Side-chain recognition between a helical minibinder and an SCP2 domain

A leucine on one of the target's helices lay at the heart of this site, where phenylalanine, alanine and methionine side chains of the starting minibinder gathered around it. The target was an SCP2 domain-containing protein from Actinomycetota, and the binder approached it with two helices.

Target sequence: MSPGSGSESVAEPSGITALIDGLVRQNLRRDPTRRLLRADVVTIEAVDADVSVSILPSDGGIAVVDGRDPGARVVVSASSTKLLELAGAPLRFGLPDVFSRAGRAVIGDLLARRIRVRGLVRHLGTVRRLTVLLSAR

Starting binder: SREAQERFKKAMEKFKKEVEKKTKERIEEIERKLGKGSEEAKRKVKELKEELKKTAPAMPKFEPRVLKIMAED

Predicted complex (target, then binder):
Amino acid sequence: MSPGSGSESVAEPSGITALIDGLVRQNLRRDPTRRLLRADVVTIEAVDADVSVSILPSDGGIAVVDGRDPGARVVVSASSTKLLELAGAPLRFGLPDVFSRAGRAVIGDLLARRIRVRGLVRHLGTVRRLTVLLSAR
Amino acid sequence: SREAQERFKKAMEKFKKEVEKKTKERIEEIERKLGKGSEEAKRKVKELKEELKKTAPAMPKFEPRVLKIMAED
């Protein structure tokens, strides 16, 4: 339905949305090869804060939007602590580096389902591009 | 730039407050539904408090690296 009532209903974005928007903007600026392909629609859920953010390719870049996107082909669900650990983890070939302690911790969290990634196997390319896009490395 | 660093710091603080607020809300709901004296309530509250404590160790490793990124203008 049309959002013609945006004058009073526009809330400040959640902290996670602002964090991801800022990180995406700077990562694209410092490394333009960090990109999403047209079908790479992703939602990230910080389950302990009950907040979500969606990341979508758009004309001229990447849009970062509050909330879930029902069309997301990849959904990452974890506590805020685990999301921060993932973003800071060393990468090898765009994925957590098993030769590092932090990378092994992320792998362990995936196996234990403390980090859940819906679409991980079916859309591994999207997952890799997302991981690179959001990495602090 | 300095502006990007300040926006990042504000966003991180906001995210931290959202986690704390939601954790407090969940604790209050558990205690309302089960009663403060309930052993089940005490276990669930303890689990939530332990999870909240884990947030602090992650931030010192993440924040300096991102601030460096924000400064690269």

Every structure and binding outcome described here was computed, and none was measured. At each step a script mutated the best design so far, called the incumbent, and the variant was compared with it. Mutated residues always belong to the binder, and the partners they touch belong to the target.

Step 1. Arg65, on the binder's second helix, was changed to Glu. It had rested against target Ala136 and Arg137, bringing two positive charges close together. The mutation seemed inconsequential for predicted binding, and the incumbent stayed. Glu65 formed a salt bridge with Arg137 but gave up the packing, so the two effects may have cancelled.

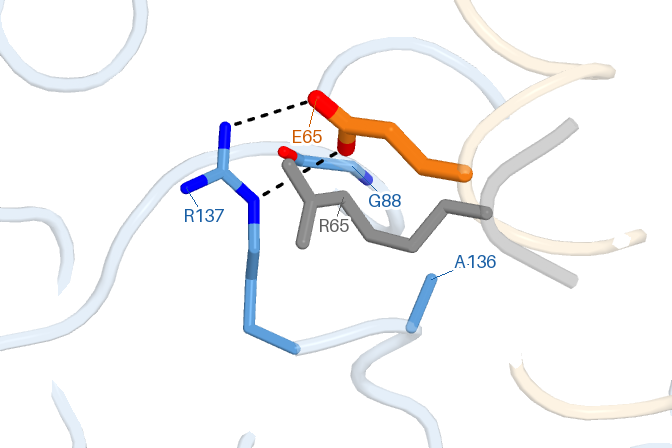
Arg65 to Glu near target Gly88, Ala136 and Arg137, with the old side chain gray, the new one orange and target residues blue. Throughout, dashed lines are the polar contacts of just the one model drawn; a bond that most other predictions lack is treated as absent in the text.

Step 2. Phe62 to Leu and Ile69 to Gln were made together on the second helix. Phe62 had touched target Leu84 and Ala87, while Ile69 had lain against Arg30 and Ala136 and hydrogen-bonded through its backbone to Gln26. The pair raised predicted affinity, and both mutations were carried forward. Leu62 retained only Ala87, whereas Gln69 kept the backbone bond and added hydrogen bonds to Arg30 and the Ala136 backbone. An amide plausibly suited this polar patch, although neither mutation could be credited alone.

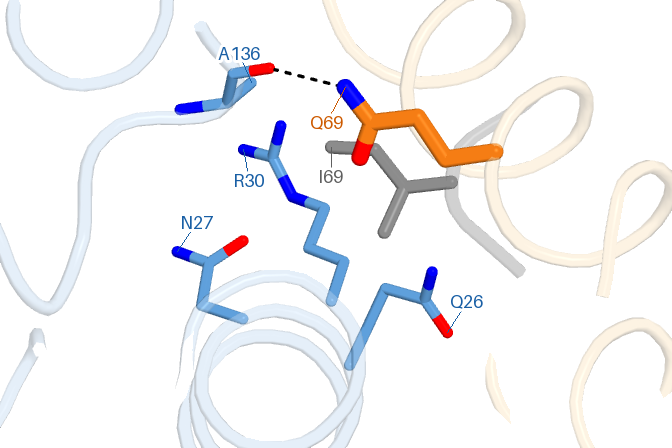
Ile69 to Gln among target Gln26, Asn27, Arg30 and Ala136.

Step 3. The mutations were Phe8 to Asn, Glu51 to Asp and Thr55 to Ala. Phe8, on the first helix, had covered target Leu19, Gly22 and Leu23; on the second helix, Glu51 had hydrogen-bonded to Ser79, and Thr55 to Ser80 and Thr81. Binding was predicted to be greatly weakened, and the incumbent stood. No reliable pose emerged. Removing an aromatic ring and a hydroxyl while shortening an acid may have loosened several attachments at once.

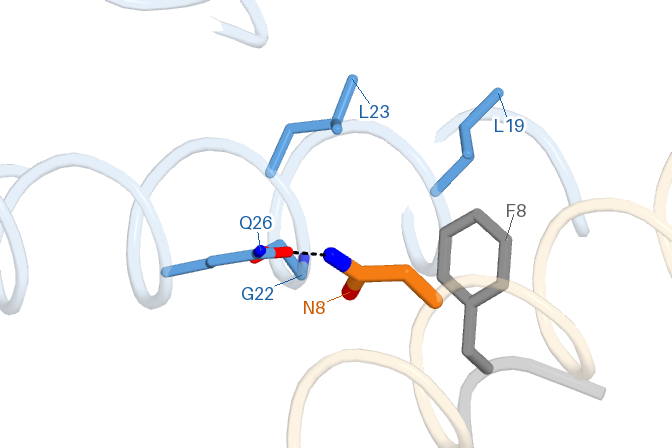
Phe8 to Asn beside target Leu19, Gly22, Leu23 and Gln26.

Step 4. Lys68 to Gly was paired with Asp73 to Asn. Lys68, late in the second helix, had no lasting partner, while the terminal Asp73 had a salt bridge to target Arg29 and a hydrogen bond to Gln26. The combination appeared strongly unfavorable to predicted binding and was dropped. Neither new residue held the target steadily. The lost charge and the low helix propensity of glycine could both have unsettled this end of the binder.

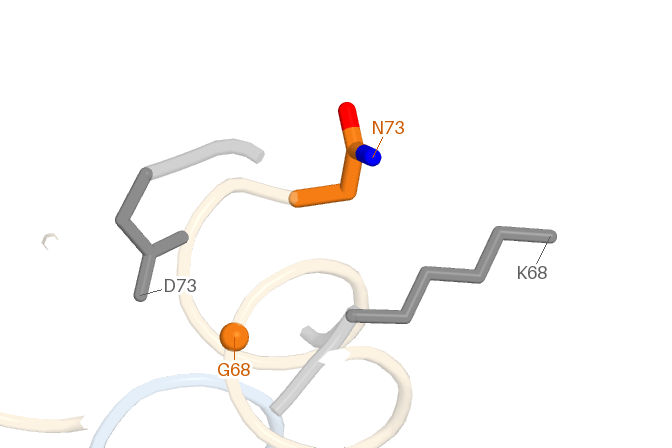
Asp73 to Asn and Lys68 to Gly, with the old binder laid onto the new pose and no target residue near enough to draw.

Step 5. Arg26 of the first helix became Lys. The arginine had leaned on target Asp48 and donated hydrogen bonds to the backbone of Val47 and Asp48. This left predicted affinity about unchanged, so the incumbent remained. Lys26 preserved the backbone bonds and added a salt bridge to Asp50, suggesting that either cation could serve this acidic region.

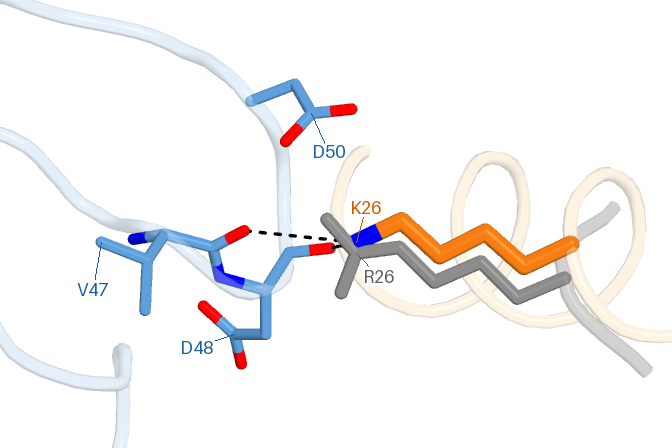
Arg26 to Lys facing target Val47, Asp48 and Asp50.

Step 6. Glu18 to Tyr accompanied Glu51 to Ile. Glu18, on the first helix, had touched target Ser14 and hydrogen-bonded to the Gly15 backbone; Glu51 had bonded to Ser79. The computed verdict was much weaker binding, and the variant was discarded. It could not be placed on the target with confidence. Both mutations put largely nonpolar bulk where a carboxylate had accepted a hydrogen bond, and either could have been responsible.

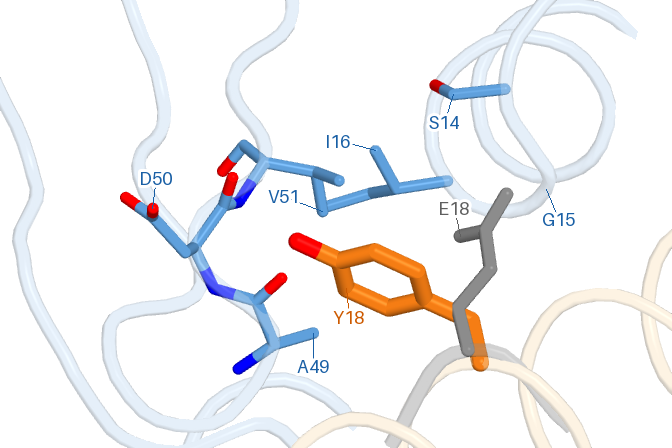
Glu18 to Tyr laid onto the earlier design's pose, near target Ser14, Gly15, Ile16, Ala49, Asp50 and Val51.

Step 7. Lys44 to Leu, Leu62 to Ile and Lys68 to Gly all fell on the second helix. Only Leu62 had a steady partner, target Ala87. The set seemed unfavorable to predicted binding and was not kept. Ile62 reached Leu84 and Ala136 as well, while Leu44 and Gly68 stayed clear of the target. The wider packing did not explain the decline; Gly68 was a suspect, having also appeared in step 4.

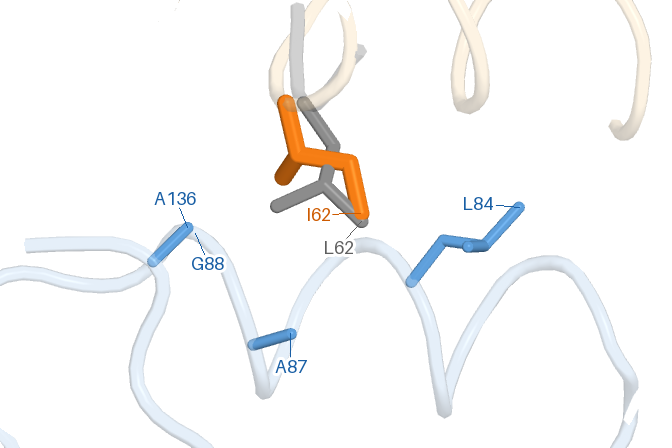
Leu62 to Ile near target Leu84, Ala87, Gly88 and Ala136.

Step 8. Leu62, resting on target Ala87, was changed to Ile alone. The mutation lowered predicted affinity, and the incumbent held. Ile62 added Leu84, but binder Phe8 lost target Gly22 and binder Thr55 lost its bond to target Ser80. Branching next to the backbone may have shifted the fit in this setting, so glycine need not have been the sole cause in step 7.

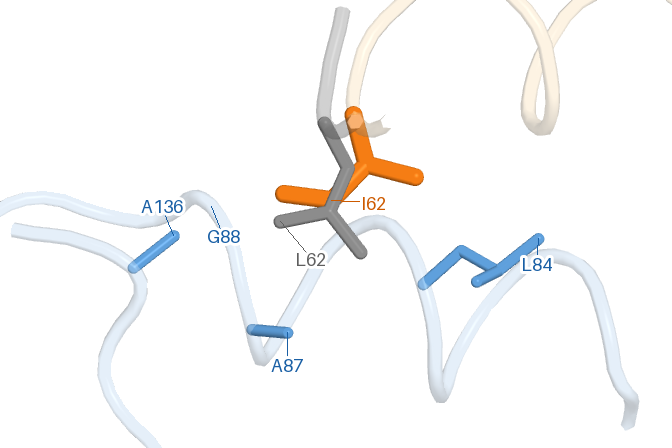
Leu62 to Ile as a single mutation, with target Leu84, Ala87, Gly88 and Ala136.

Step 9. Arg26 to Lys, Leu62 to Ile and Arg65 to Leu were combined. The old residues had engaged, respectively, target Val47 and Asp48, Ala87, and Ala136 and Arg137. Binding was predicted to improve, and all three mutations entered the incumbent. Lys26 bridged to Asp50, Ile62 spanned Leu84, Ala87 and Ala136, and Leu65 kept the arginine's packing without its repulsive charge. Since Lys26 alone had been neutral and Ile62 alone unfavorable, Leu65 or its cooperation with them was the likely source, though it was never tested singly.

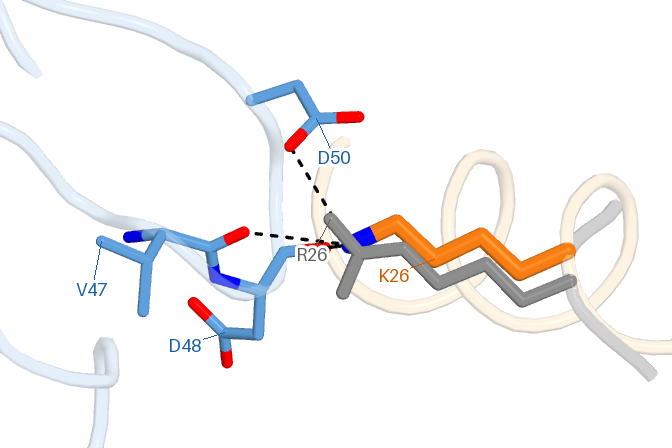
Arg26 to Lys with target Val47, Asp48 and Asp50.

Step 10. The mutations were Lys21 to Leu, Ile62 to Lys and Met70 to Gln. Lys21, on the first helix, had no steady partner; Ile62 had touched target Leu84, Ala87 and Ala136, and Met70 had lain on Gln26. Together they appeared highly unfavorable to predicted binding and were rejected. No dependable pose was found. A charge on the nonpolar patch at Ala87 was a plausible cause, but the other mutations could not be excluded.

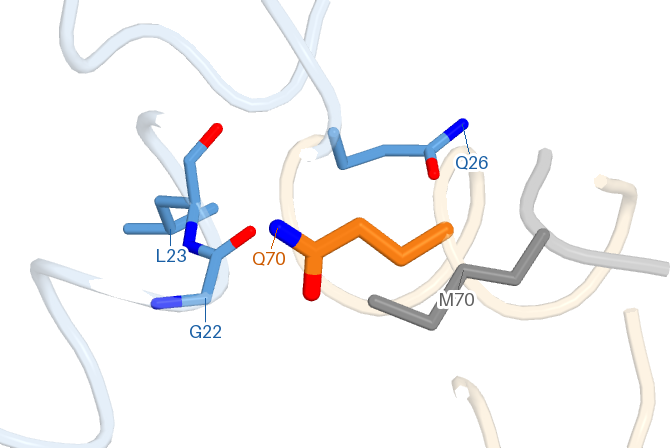
Met70 to Gln laid onto the earlier design's pose, beside target Gly22, Leu23 and Gln26.

Step 11. Glu39, which had no regular contact with the target, became Pro. Predicted affinity stayed about level, and the incumbent was retained. Pro39 also lay away from the interface. It sat near the start of the second helix, where proline is often tolerated because its missing amide hydrogen is not needed.

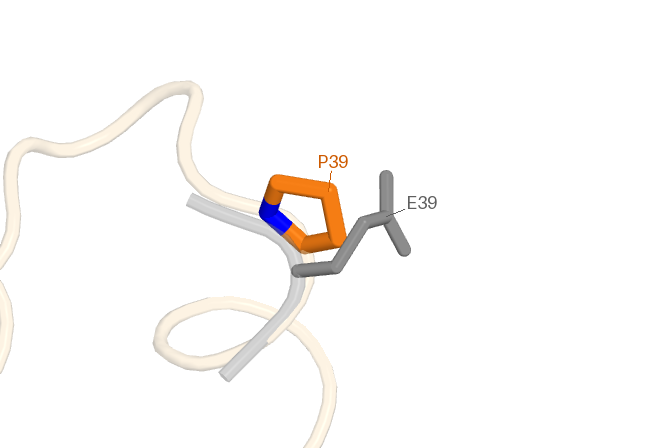
Glu39 to Pro, with no target residue within drawing range.

Step 12. Phe15 to Trp was joined with Gln69 to Leu. Phe15, on the first helix, had nestled among target Gly15, Ile16, Leu19, Ala46 and Ser80, and Gln69 had hydrogen-bonded to Arg30 and the Ala136 backbone. The prediction was weakened binding, and neither was kept. Trp15 reached Leu83 and Leu84 and bonded to Ser80 but left Ala46, while Leu69 could not reproduce the amide's bonds. Either the displacement of the ring or the lost polar contacts might have outweighed the new packing.

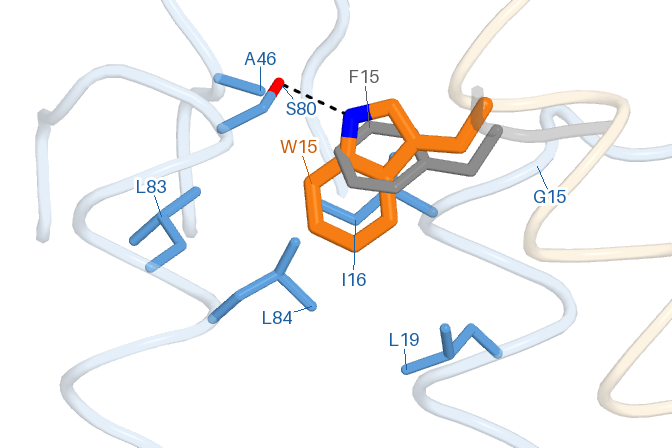
Phe15 to Trp among target Gly15, Ile16, Leu19, Ala46, Ser80, Leu83 and Leu84.

Step 13. Asp73, salt-bridged to target Arg29, was changed to Asn alone. The mutation seemed unfavorable to predicted binding, and the incumbent stayed. Asn73 only grazed Gln26 and Arg29. Because the two side chains are nearly the same shape, the comparison pointed to the negative charge as the useful feature.

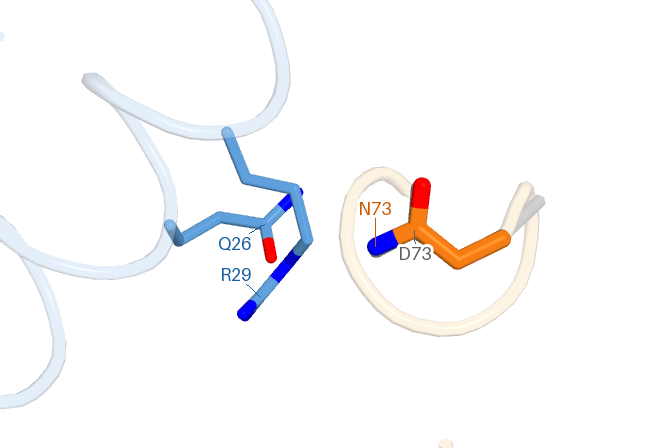
Asp73 to Asn near target Gln26 and Arg29.

Step 14. Gln5 to Met, Ala58 to Leu and Asp73 to Gln were introduced together. Gln5, on the first helix, had been free of the target; Ala58, on the second, had touched Thr81 and Leu84, and Asp73 had paired with Arg29. The set reduced predicted affinity and was abandoned. Met5 found no partner, Leu58 extended to Glu85, and Gln73 hydrogen-bonded to Gln26 and Arg29. Neutral bonds may have been a poor substitute for the salt bridge, consistent with step 13, though the bulkier Leu58 could also have contributed.

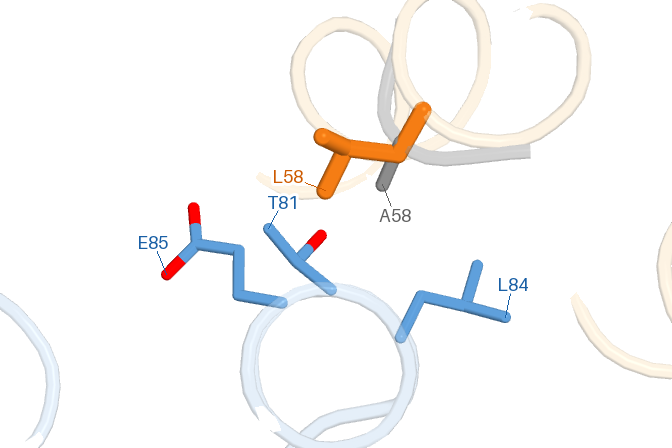
Ala58 to Leu against target Thr81, Leu84 and Glu85.

Step 15. Lys16, a first-helix residue without a steady partner, became Arg. Computed binding was essentially unchanged, as was the incumbent. Arg16 made no lasting contact either, and exchanging cations away from the target presumably altered little.

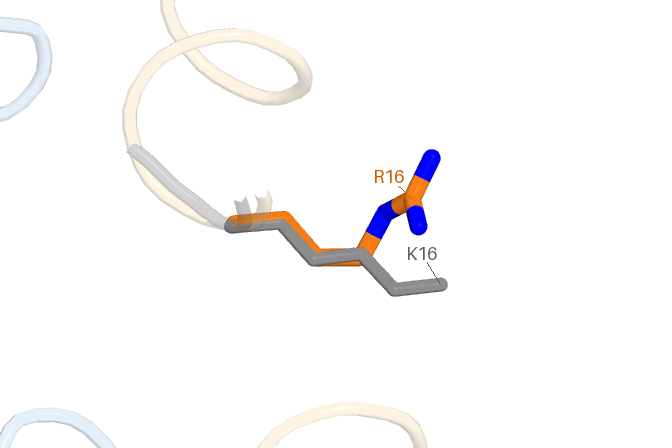
Lys16 to Arg, with no target residue close enough to show.

Step 16. Lys68, which had not held the target, was changed to Gly alone. This appeared unfavorable to predicted binding, and lysine was retained. Gly68 had no partner, so direct contacts offered little explanation. Glycine probably loosened the helical turn that presented binder Gln69 and Met70, a cost that may also have figured in steps 4 and 7.

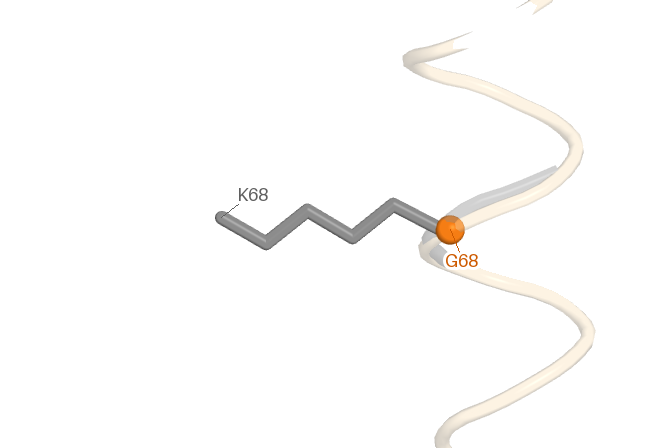
Lys68 to Gly, with no target residue near enough to appear.

Step 17. The mutations were Phe8 to Trp, Ile62 to Thr and Gln69 to Arg. Phe8 had covered target Leu19 and Leu23, Ile62 had touched Leu84, Ala87 and Ala136, and Gln69 had bonded to Arg30 and Ala136. The trio lowered predicted affinity and was set aside. Trp8 kept only Leu19, and Thr62 bonded to the Leu84 backbone but lost Ala136. Arg69 hydrogen-bonded to Gln26, Asn27 and the backbone of Ser135 and Ala136, yet approached Arg30 and Arg34. Repulsion and reduced nonpolar packing may have offset the new bonds.

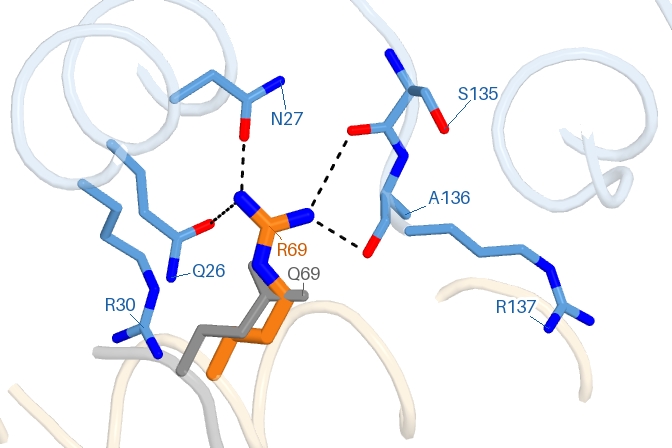
Gln69 to Arg among target Gln26, Asn27, Arg30, Ser135, Ala136 and Arg137.

Step 18. Pro60, within the second helix and without a steady target partner, became Ala. Binding was predicted to improve greatly, and the variant became the incumbent. Ala60 did not engage the target either; binder Val66 gained target Leu23, while binder Ile62 and Leu65 lost Leu84 and Arg137. These small shifts hardly accounted for so large a change. Unlike position 39, position 60 lay well inside the helix, where alanine probably restored a backbone hydrogen bond and steadied the binding face.

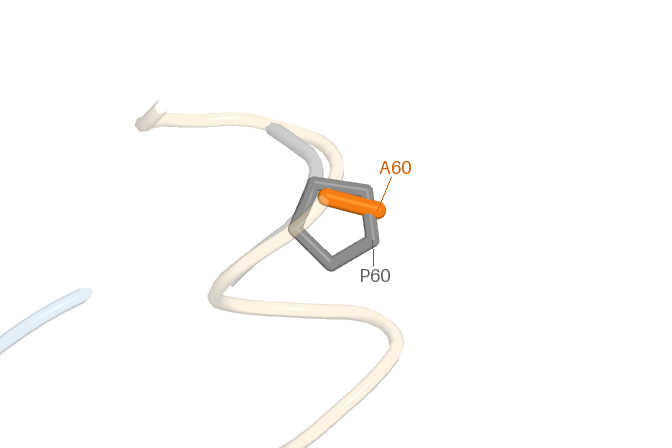
Pro60 to Ala, with no target residue close enough to draw.

Step 19. Phe15 to Asn was combined with Ile62 to Asn. Phe15 had occupied the hollow among target Gly15, Ile16, Leu19, Ala46 and Ser80, and Ile62 had rested on Ala87 and Ala136. The pair seemed severely unfavorable to predicted binding and was rejected. Asn15 kept only Gly15 and a hydrogen bond to Ser80, Asn62 moved to Leu84 and Glu85, and binder Lys26 lost its hold on Val47, Asp48 and Asp50. Small amides were probably poor covers for these nonpolar surfaces, although their separate costs were unresolved.

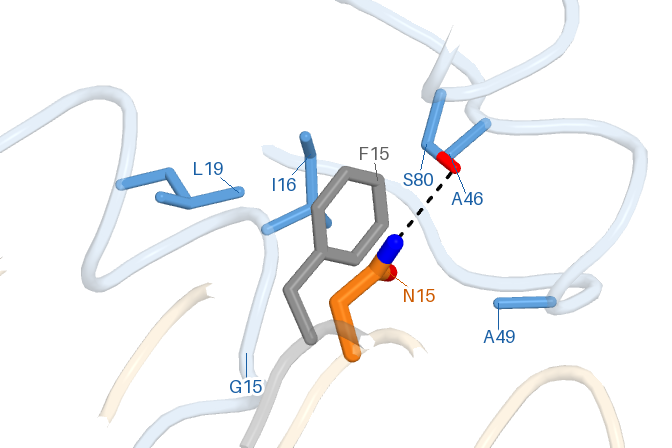
Phe15 to Asn near target Gly15, Ile16, Leu19, Ala46, Ala49 and Ser80.

The best design was the one from step 18, carrying Arg26 to Lys, Pro60 to Ala, Phe62 to Ile, Arg65 to Leu and Ile69 to Gln. Its interface was modelled with confidence, and its predicted binding was far better than that of the start.

Final binder: SREAQERFKKAMEKFKKEVEKKTKEKIEEIERKLGKGSEEAKRKVKELKEELKKTAPAMAKIEPLVLKQMAED

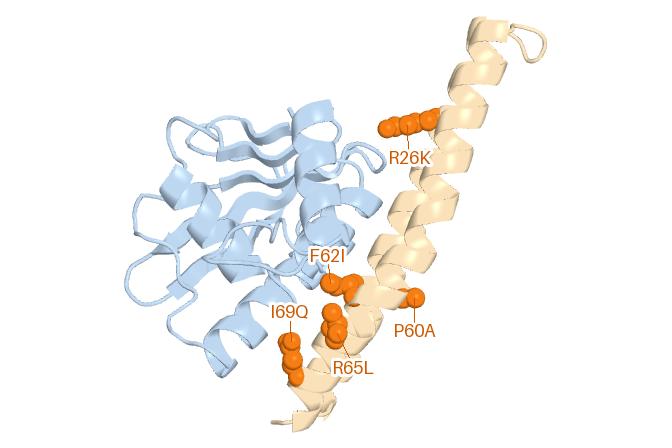
The final complex, with the target pale blue, the binder pale orange and the side chains that differ from the start shown as orange spheres.

The predictions favored a nonpolar center with polar attachments around it. Binder Phe8, Ala11, Met12 and Phe15 enclosed target Leu19, while Ala58, Met59, Ile62, Leu65 and Val66 covered target Leu84, Ala87, Ala136 and Leu23. Position 62 appeared to need a hydrophobic side chain, with the choice between Leu and Ile depending on the accompanying mutations. At the edges, the favored designs offered a cation at position 26 to the target's Val47 to Asp50 stretch, a neutral amide at 69 to target Arg30 and Ala136, and an acid at 73 to target Arg29. They also kept the hydrogen bonds of binder Glu18, Glu51 and Thr55 to target Gly15, Ser79 and Thr81.

Variants with Asn or Trp at 8 or 15, polar residues at 62, or Leu or Arg at 69 fared worse in the predictions, though always in combination with other mutations. Single mutations gave the firmest guidance: the predictions favored keeping the negative charge at 73 and avoiding proline at 60 and glycine at 68, where the second helix probably needed to stay regular.